Target, a helix-turn-helix transcriptional regulator from Priestia: MKEFKLRGKVVRMARILKSIKGRELADRTGISYRYLSKIELEERSVSVRNEFKLIREFRELGISEAELLALTLIVNYQKSEVQ

Starting antibody Fv: VH: EVQLQQSGAELVKPGASVKLSCTASGFTLTSQYIHWVKQRPEQGLEWIGRIFPYDSITKYDPKFQGKATITADTSSNTAYLQLSSLTSEDTAVYYCARSFADGYWGQGTTLTVSS VL: DIVLTQSQKFMSTSVGDRVSVTCKASQNVNSFLAWYQQKPGQSPKALIYSASNRISGVPDRFTGSGSGTDFTLTISNVQSEDLAEYFCQQSRSTPYTFGGGTKLEIK

Modelled complex:
């Protein structure tokens, strides 16, 4: 059961932690590099389809859904504290 | 429990086609990559391809282009591997697997192509 | 295609020993390397993903290490049930590929 919405900022953080380039992640997911770049900058939201693809690819890269949730909570908490 | 249940052994003649199935229980296929792998004793394990059932987008090893067709039916929670124009080289055990990172493989389906 | 080479096709060891199975990739695969165990008559079972992450339920005597091109699966305190063939597998790029396997015999 999914307990969070995947943020573009988390996508960028997760791929950098695994030393994967944006173009490599784009190739692996089938998401265009330009669109993935906009997702990471949070200029575009992550669709349900792309969220599934990204979550699965991060699992392949060794980042579990629980770890993605932890990153998401940290990002959301930091944003809340700044406001 | 997470399980991948594969269809039973097949004995088929050269030139025919066969469709192997892989049914998931304990999880929904829709959000998972499903991979197909061929195993022969002398040639080891060979990745055939994968499907992302949500949008049915596939990737294949070029060696299996035209030989293998991977599909999925999310309503029945089942993935399929179709093999066409069968030859003796297609005799093997075929596995489906969820994500290589989580350890769930089907039990395998033995395909024998014999005249 | 990225070729994975397991230079030792057969290894023999004893209960209680420490053994290391090696895997060398023809190109950098970062950490996108998994290890599988296949016991006679069974389907493969994942042990390690992302080079060093143990799959849930896998005993901690199984340890993965390495990155880039050189990877090792270490089995400490070998048990009789570890009789199996061990494969590495890369998921850096398609087609995903497997090593040729290492058969472990327990004396």
């Amino acid at each position: 059961m999914k307990e969070f919405k995947l943020r573009g900022k988390v996508v960028r953080m997760a791929r950098i932690l695994k030393s994967i380039k944006g173009r490599e992640l784009a190739d692996r997911t089938g998401i265009s590099y330009r669109y993935l770049s906009k997702i990471e900058l949070e200029e575009r939201s992550v669709s349900v389809r792309n969220e599934f693809k990204l979550i699965r690819e991060f699992r392949e890269l060794g980042i579990s859904e629980a770890e993605l949730l932890a990153l998401t909570l940290i990002v959301n908490y930091q944003k809340s504290e700044v406001q | 429990e997470v399980q991948l249940q594969q269809s039973g052994a097949e004995l088929v003649k050269p030139g025919a086609s066969v469709k192997l199935s892989c049914t998931a229980s304990g999880f929904t296929l829709t959000s998972q990559y499903i991979h197909w792998v061929k195993q022969r004793p002398e040639q080891g394990l060979e990745w055939i391809g994968r499907i992302f059932p949500y949008d049915s987008i596939t990737k294949y090893d070029p060696k299996f282009q035209g030989k293998a067709t991977i599909t999925a039916d999310t309503s029945s929670n089942t993935a399929y591997l179709q093999l066409s124009s069968l030859t003796s080289e297609d005799t093997a055990v075929y596995y489906c697997a969820r994500s290589f990172a989580d350890g769930y493989w089907g039990q395998g389906t033995t395909l024998t192509v014999s005249s | 295609d990225i070729v994975l080479t397991q230079s030792q096709k057969f290894m023999s060891t004893s209960v209680g020993d420490r053994v290391s199975v090696t895997c060398k990739a023809s190109q950098n695969v970062n950490s996108f390397l998994a290890w599988y165990q296949q016991k006679p008559g069974q389907s493969p079972k994942a042990l390690i993903y992302s080079a060093s992450n143990r799959i849930s339920g896998v005993p901690d005597r199984f340890t993965g290490s390495g990155s880039g091109t050189d990877f090792t699966l270490t089995i400490s305190n070998v048990q009789s049930e570890d009789l199996a063939e061990y494969f590495c597998q890369q998921s850096r790029s398609t087609p995903y590929t497997f090593g040729g396997g290492t058969k472990l015999e327990i004396k």

The site is mostly helical and rich in charge. It includes basic Lys18, Arg28, Arg49, Lys53, Arg56 and Arg59, acidic Glu24, Asp27, Glu57 and Glu60, and hydrophobic Ile20, Val48, Phe52 and Leu61. Antibody residues are marked VH or VL and numbered sequentially along each chain; unmarked residues belong to the target.

Every structure and outcome here is computed rather than measured. Each mutant is compared with the reference, the best design so far. The first reference is the starting Fv, which cannot be placed reliably on the target.

## VL position 32

What happens when VL Phe32, in CDR-L1 and with no established contacts, changes to Tyr?

Result: Predicted binding is about the same, and the reference stays. The tyrosine rests against Leu61, but the added hydroxyl brings no evident benefit.

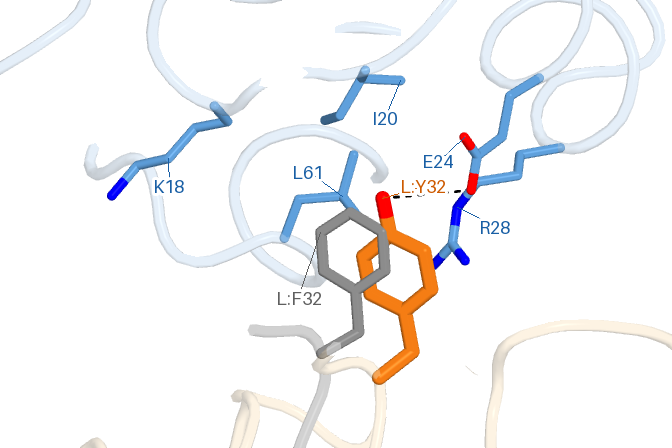
VL Phe32 to Tyr near Lys18, Arg28 and Leu61, with the old side chain gray, the new one orange and target residues blue. These views use one predicted model apiece and draw its polar contacts as dashes; only those that persist from model to model count as bonds in the text.

## VH position 32

The contacts of VH Gln32 in CDR-H1 are likewise unknown. What does VH Gln32 to Glu do?

Result: The mutation is predicted to stabilize the complex, and this mutant becomes the reference. The glutamate lies along Arg56 and forms salt bridges with it and Arg59. Glutamine has nearly the same shape, so the negative charge is the likely cause.

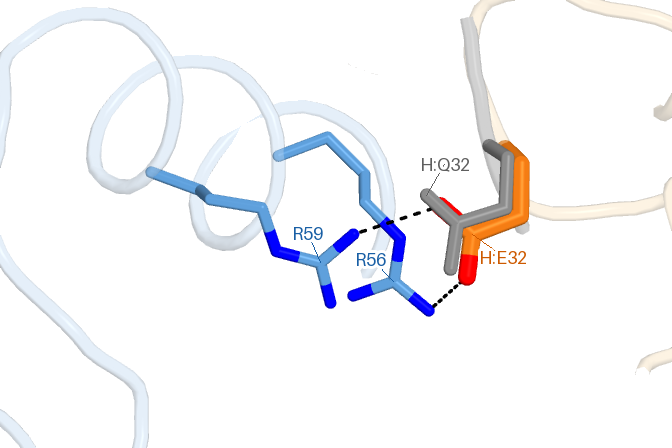
VH Gln32 to Glu beside Arg56 and Arg59.

## VH position 52

VH Phe52 in CDR-H2 lies against Lys53 and the target's own Phe52. How does VH Phe52 to Tyr fare?

Result: The mutant is expected to be a much weaker binder and is dropped. It has no reliable placement, perhaps because this patch cannot accommodate a polar hydroxyl.

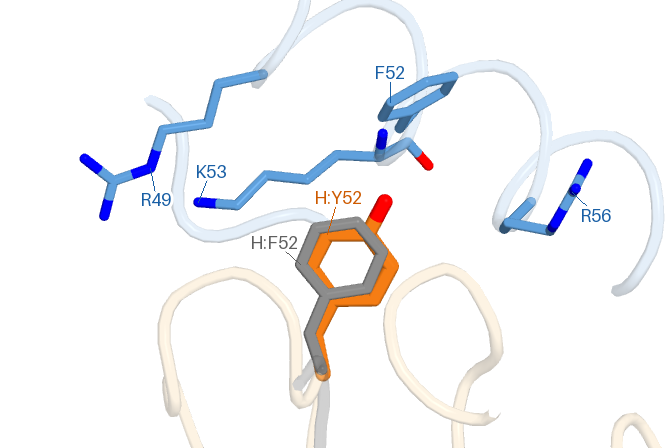
VH Phe52 to Tyr with the target's Phe52, Lys53 and Arg56.

## VH position 35

VH His35 in CDR-H1 hydrogen-bonds to Glu60. What follows from VH His35 to Met?

Result: Predicted stability hardly moves, so histidine stays. Methionine makes no lasting contact, and VL Tyr96 also loses its hydrogen bond to Glu60, while VH Phe100 settles against that residue. These bonds appear dispensable, or the new packing offsets them.

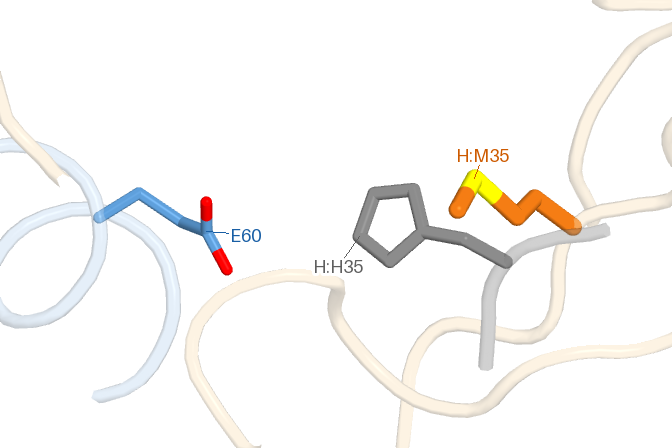
VH His35 to Met near Glu60.

## VH positions 32 and 59

VH Glu32 pairs with Arg56 and Arg59, and VH Lys59 in CDR-H2 hydrogen-bonds to the Asp27 backbone. What if VH Glu32 to Ser is combined with VH Lys59 to Arg?

Result: The pair is predicted to destabilize the complex severely, and neither is kept. No dependable pose remains. Losing the acid is a plausible cause, though the arginine may contribute.

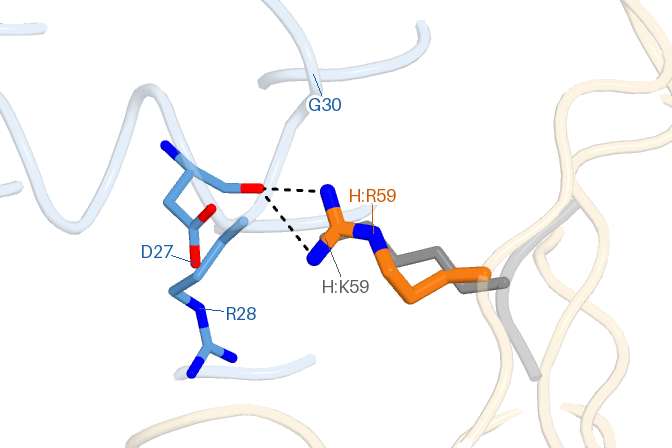
VH Lys59 to Arg near Asp27, Arg28 and Gly30.

## VH position 31

VH Ser31 in CDR-H1 touches the target's Phe52, and its backbone hydrogen-bonds to Arg56. What is the effect of VH Ser31 to Phe?

Result: The mutation is predicted to boost binding and joins the reference. The backbone bond survives, and the ring covers Val48 as well as Phe52. Burying this hydrophobic patch probably outweighs the losses elsewhere: VH Arg50 and VL Tyr96 release Glu60, and VH Tyr54 leaves Phe52.

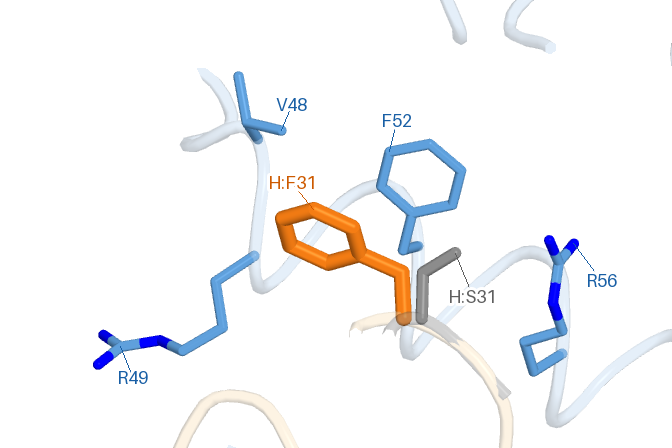
VH Ser31 to Phe with the target's Val48, Phe52 and Arg56.

## VH position 50

VH Arg50 in CDR-H2 forms a salt bridge with Glu57 and a hydrogen bond to the Arg28 backbone. How does VH Arg50 to Lys compare?

Result: No real change in binding is predicted, and arginine stays. Lysine makes the same contacts, suggesting that either base serves. Other contacts reshuffle: VH Tyr33 trades its bond to Glu57 for one to the Thr29 backbone, and VH Lys59 pairs with Asp27.

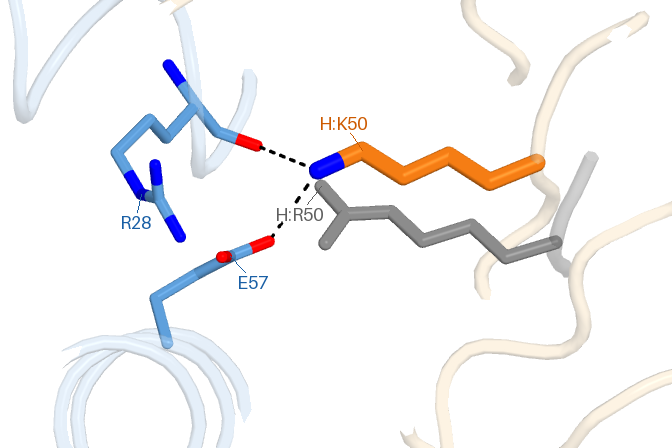
VH Arg50 to Lys with Arg28 and Glu57.

## VL position 91

VL Ser91 in CDR-L3 hydrogen-bonds to Arg28 through its backbone. What does VL Ser91 to Tyr bring?

Result: This mutant is expected to be a weaker binder and is set aside. The bond persists and the ring reaches Glu60 and Leu61, but VH Phe31 leaves Val48 and VH Arg50 sits close to the like-charged Arg28. The bulk may disturb the fit across the site.

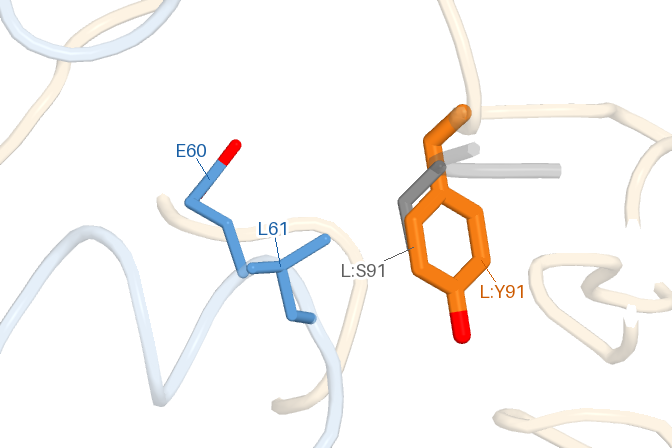
VL Ser91 to Tyr beside Glu60 and Leu61.

## VH position 102

VH Asp102 in CDR-H3 forms a salt bridge with Arg59. What comes of VH Asp102 to Pro?

Result: Predicted binding holds level, and the reference stands. Proline leans on Arg59, and VL Tyr96 regains its bond to Glu60. The salt bridge seems replaceable, possibly because VH Glu32 also serves Arg59.

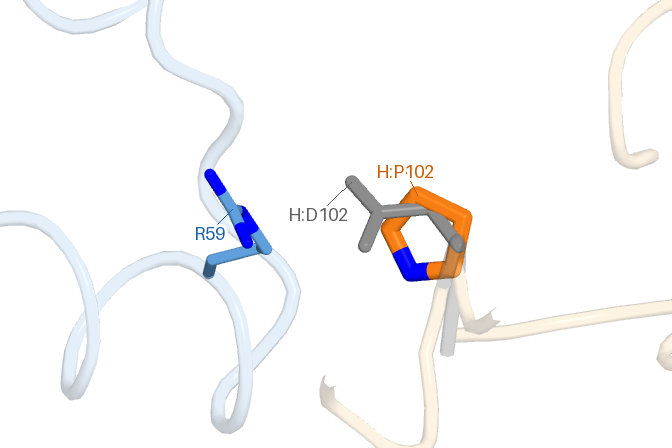
VH Asp102 to Pro next to Arg59.

## VH position 59

VH Lys59 donates a hydrogen bond to the Asp27 backbone. How does VH Lys59 to Asp affect the complex?

Result: It is predicted to destabilize the complex, so lysine remains. Aspartate holds no stable contact, and VH Arg50 lies close to Arg28. The short acid cannot donate the bond and may be repelled by Asp27.

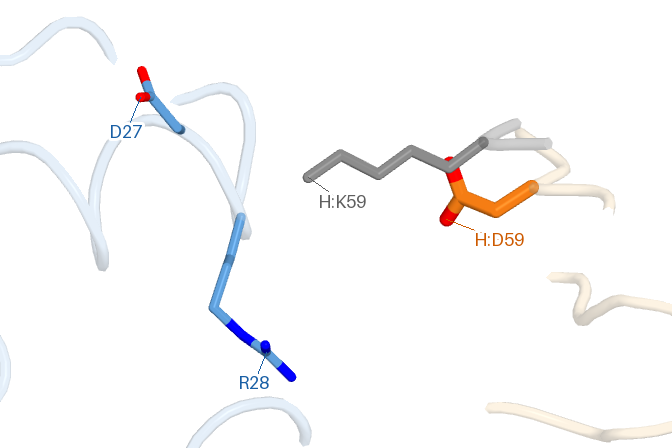
VH Lys59 to Asp near Asp27 and Arg28.

## VL position 93

VL Ser93 in CDR-L3 only grazes Arg28. What about VL Ser93 to Val?

Result: The mutant is expected to bind about as well and is not adopted. Valine makes equally slight contact, so this position probably contributes little.

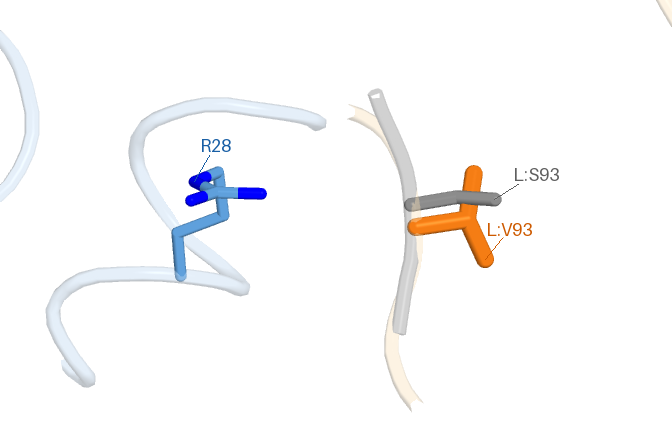
VL Ser93 to Val near Arg28.

## VH positions 33 and 50

VH Tyr33 in CDR-H1 lies across Arg56 and Glu57, hydrogen-bonding to the latter, while VH Arg50 holds Glu57 and the Arg28 backbone. What happens with VH Tyr33 to Pro plus VH Arg50 to Ser?

Result: Together they are predicted to diminish binding and are discarded. The antibody shifts, with proline against Arg59 and Glu60 and serine bonded to Arg56. VH Phe31 loses Val48 and its bond to Arg56. Giving up the grip on Glu57 may explain the slip, but the mutations cannot be judged separately.

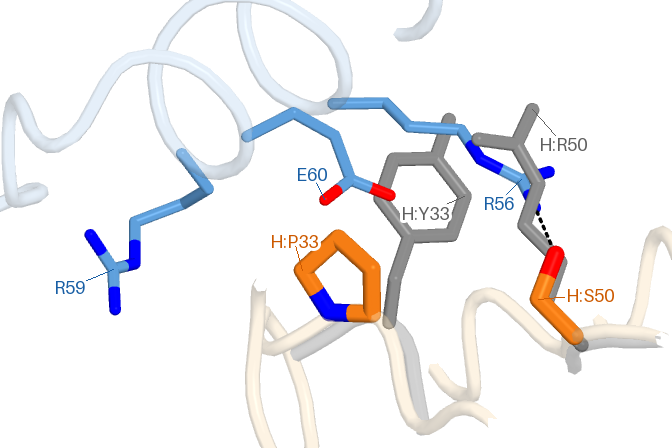
VH Tyr33 to Pro and VH Arg50 to Ser, overlaid in the mutant's pose with Arg56, Arg59 and Glu60.

## VH position 31 again

VH Phe31 covers the target's Val48 and Phe52, with its backbone bonded to Arg56. What does VH Phe31 to Asp do?

Result: Predicted binding falls sharply, and phenylalanine stays. The mutant cannot be positioned with confidence. Despite the arginines nearby, a charge is probably costly on this hydrophobic patch, where neutral serine is tolerated.

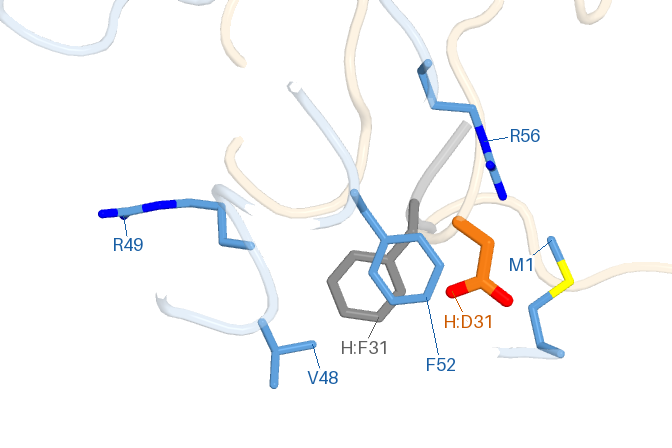
VH Phe31 to Asp, overlaid on the reference pose with the target's Val48, Arg49, Phe52 and Arg56.

## VH position 57 and VL position 94

VH Ile57 in CDR-H2 just brushes Lys53, and VL Thr94 in CDR-L3 has no consistent contact. How does VH Ile57 to Glu fare alongside VL Thr94 to Phe?

Result: The mutant is expected to be a stronger binder, and both mutations enter the reference. Glutamate forms a salt bridge with Lys53, and phenylalanine lies against Arg28. VH Arg50 and VL Tyr96 recover Glu60, although VH Arg50 also nears Arg28. Charge pairing, a ring against arginine, or both could account for the gain.

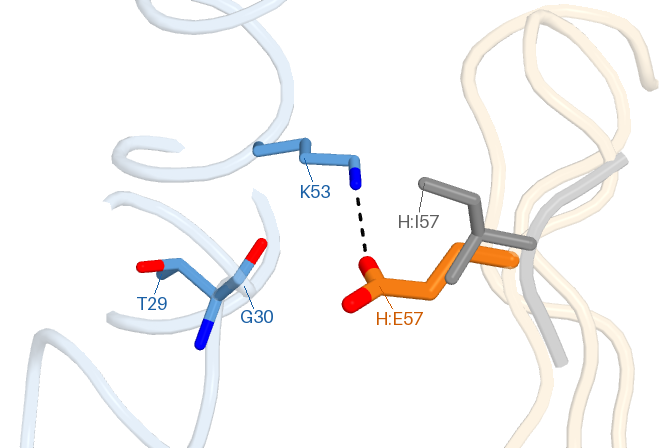
VH Ile57 to Glu with Thr29, Gly30 and Lys53.

## VH position 99 and VL position 49

VH Ser99 in CDR-H3 skims Arg59 and Glu60, and framework residue VL Tyr49 rests on Gly62. What follows from VH Ser99 to Asp with VL Tyr49 to Asn?

Result: Predicted stability is essentially unchanged, and neither is retained. Aspartate contacts Glu60 and pairs with Arg59, while asparagine scarcely reaches Gly62. A gain may cancel a loss, or both may be minor.

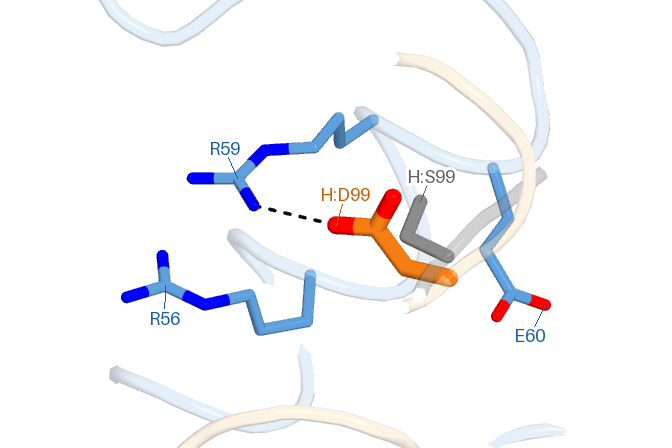
VH Ser99 to Asp near Arg56, Arg59 and Glu60.

## VL position 50

VL Ser50 in CDR-L2 hydrogen-bonds to Lys18. What is the effect of VL Ser50 to Leu?

Result: The mutation is predicted to diminish binding, so serine stays. Leucine touches Lys18, Leu61 and Gly62 but offers the lysine's charge no polar partner, which may cost more than the packing returns.

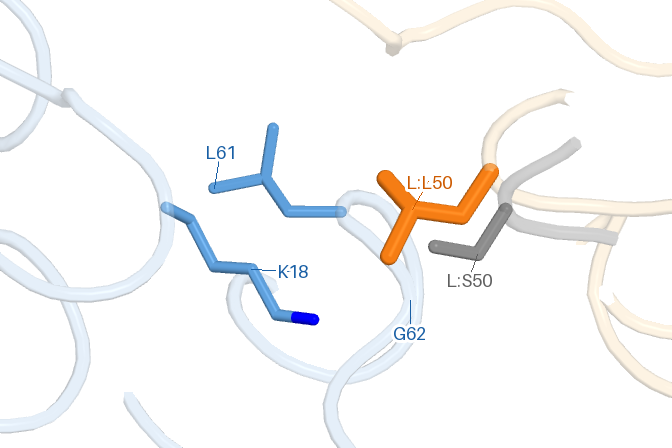
VL Ser50 to Leu with Lys18, Leu61 and Gly62.

## VH position 55 and VL position 96

VH Asp55 in CDR-H2 forms salt bridges with Arg49 and Lys53, and VL Tyr96 in CDR-L3 hydrogen-bonds to Arg28 and Glu60. What if VH Asp55 to Tyr accompanies VL Tyr96 to Asp?

Result: The pair is predicted to destabilize the complex greatly and is rejected. The new tyrosine bonds to Asn50 and touches Lys53, the aspartate finds no regular partner, and VH Phe31 leaves Val48. Lost salt bridges, lost hydrogen bonds and an acid near Glu60 could each be responsible.

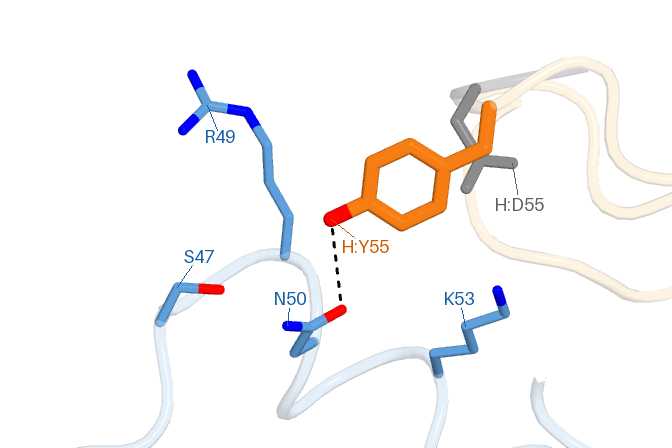
VH Asp55 to Tyr with Arg49, Asn50 and Lys53.

## VL position 92

VL Arg92 in CDR-L3 pairs with Glu24, and its backbone hydrogen-bonds to Arg28. How does VL Arg92 to Asn compare?

Result: A weaker binder is expected, and arginine is kept. Asparagine retains only a glancing contact with Arg28. It is probably too short to reach Glu24, and it lacks the complementary charge.

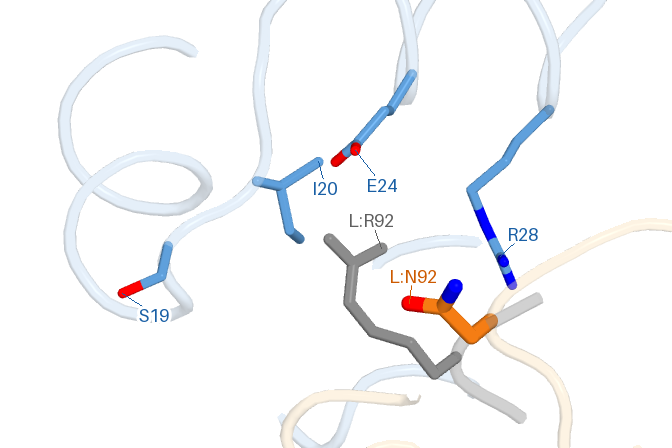
VL Arg92 to Asn near Ile20, Glu24 and Arg28.

## What the predictions favor

The best design carries VH Ser31 to Phe, VH Gln32 to Glu, VH Ile57 to Glu and VL Thr94 to Phe. It is expected to be a far stronger binder than the starting Fv, though its modelled interface is only moderately certain.

Final sequence: VH: EVQLQQSGAELVKPGASVKLSCTASGFTLTFEYIHWVKQRPEQGLEWIGRIFPYDSETKYDPKFQGKATITADTSSNTAYLQLSSLTSEDTAVYYCARSFADGYWGQGTTLTVSS VL: DIVLTQSQKFMSTSVGDRVSVTCKASQNVNSFLAWYQQKPGQSPKALIYSASNRISGVPDRFTGSGSGTDFTLTISNVQSEDLAEYFCQQSRSFPYTFGGGTKLEIK

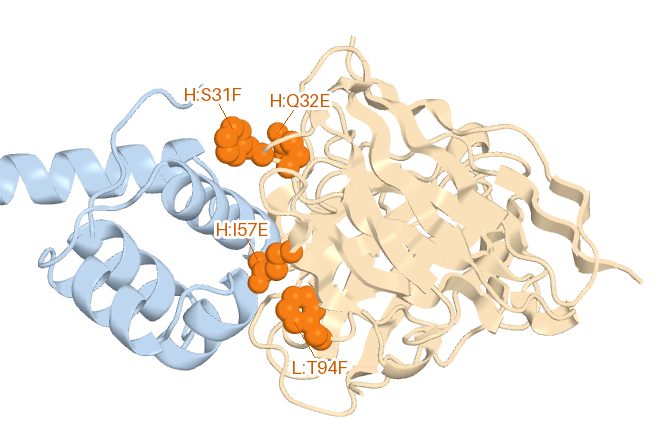
The final complex, with the target pale blue, the binder pale orange and the mutated side chains as orange spheres.

The predictions favor acids facing the target's basic helix: VH Glu32 at Arg56 and Arg59, and VH Asp55 and VH Glu57 at Arg49 and Lys53. The hydrophobic patch of Val48 and Phe52 suits phenylalanine at VH 31, with another alongside at VH 52. Basic side chains fit at VH 50 facing Glu57, VH 59 facing Asp27 and VL 92 facing Glu24. Aromatic residues at VL 94 and VL 96 engage Arg28, and serine suits VL 50 and VL 91. Support for VH 55, VH 57, VL 94 and VL 96 comes only from paired mutations.

The models argue against an acid at VH 31 or VH 59, a hydroxyl on the VH 52 ring, bulk at VL 50 or VL 91, and removing the charge at VL 92. VH 35, VH 102 and VL 93 appear more forgiving. Extra contacts alone are not enough: the predictions favor side chains that match the local charge and polarity while leaving the rest of the interface seated.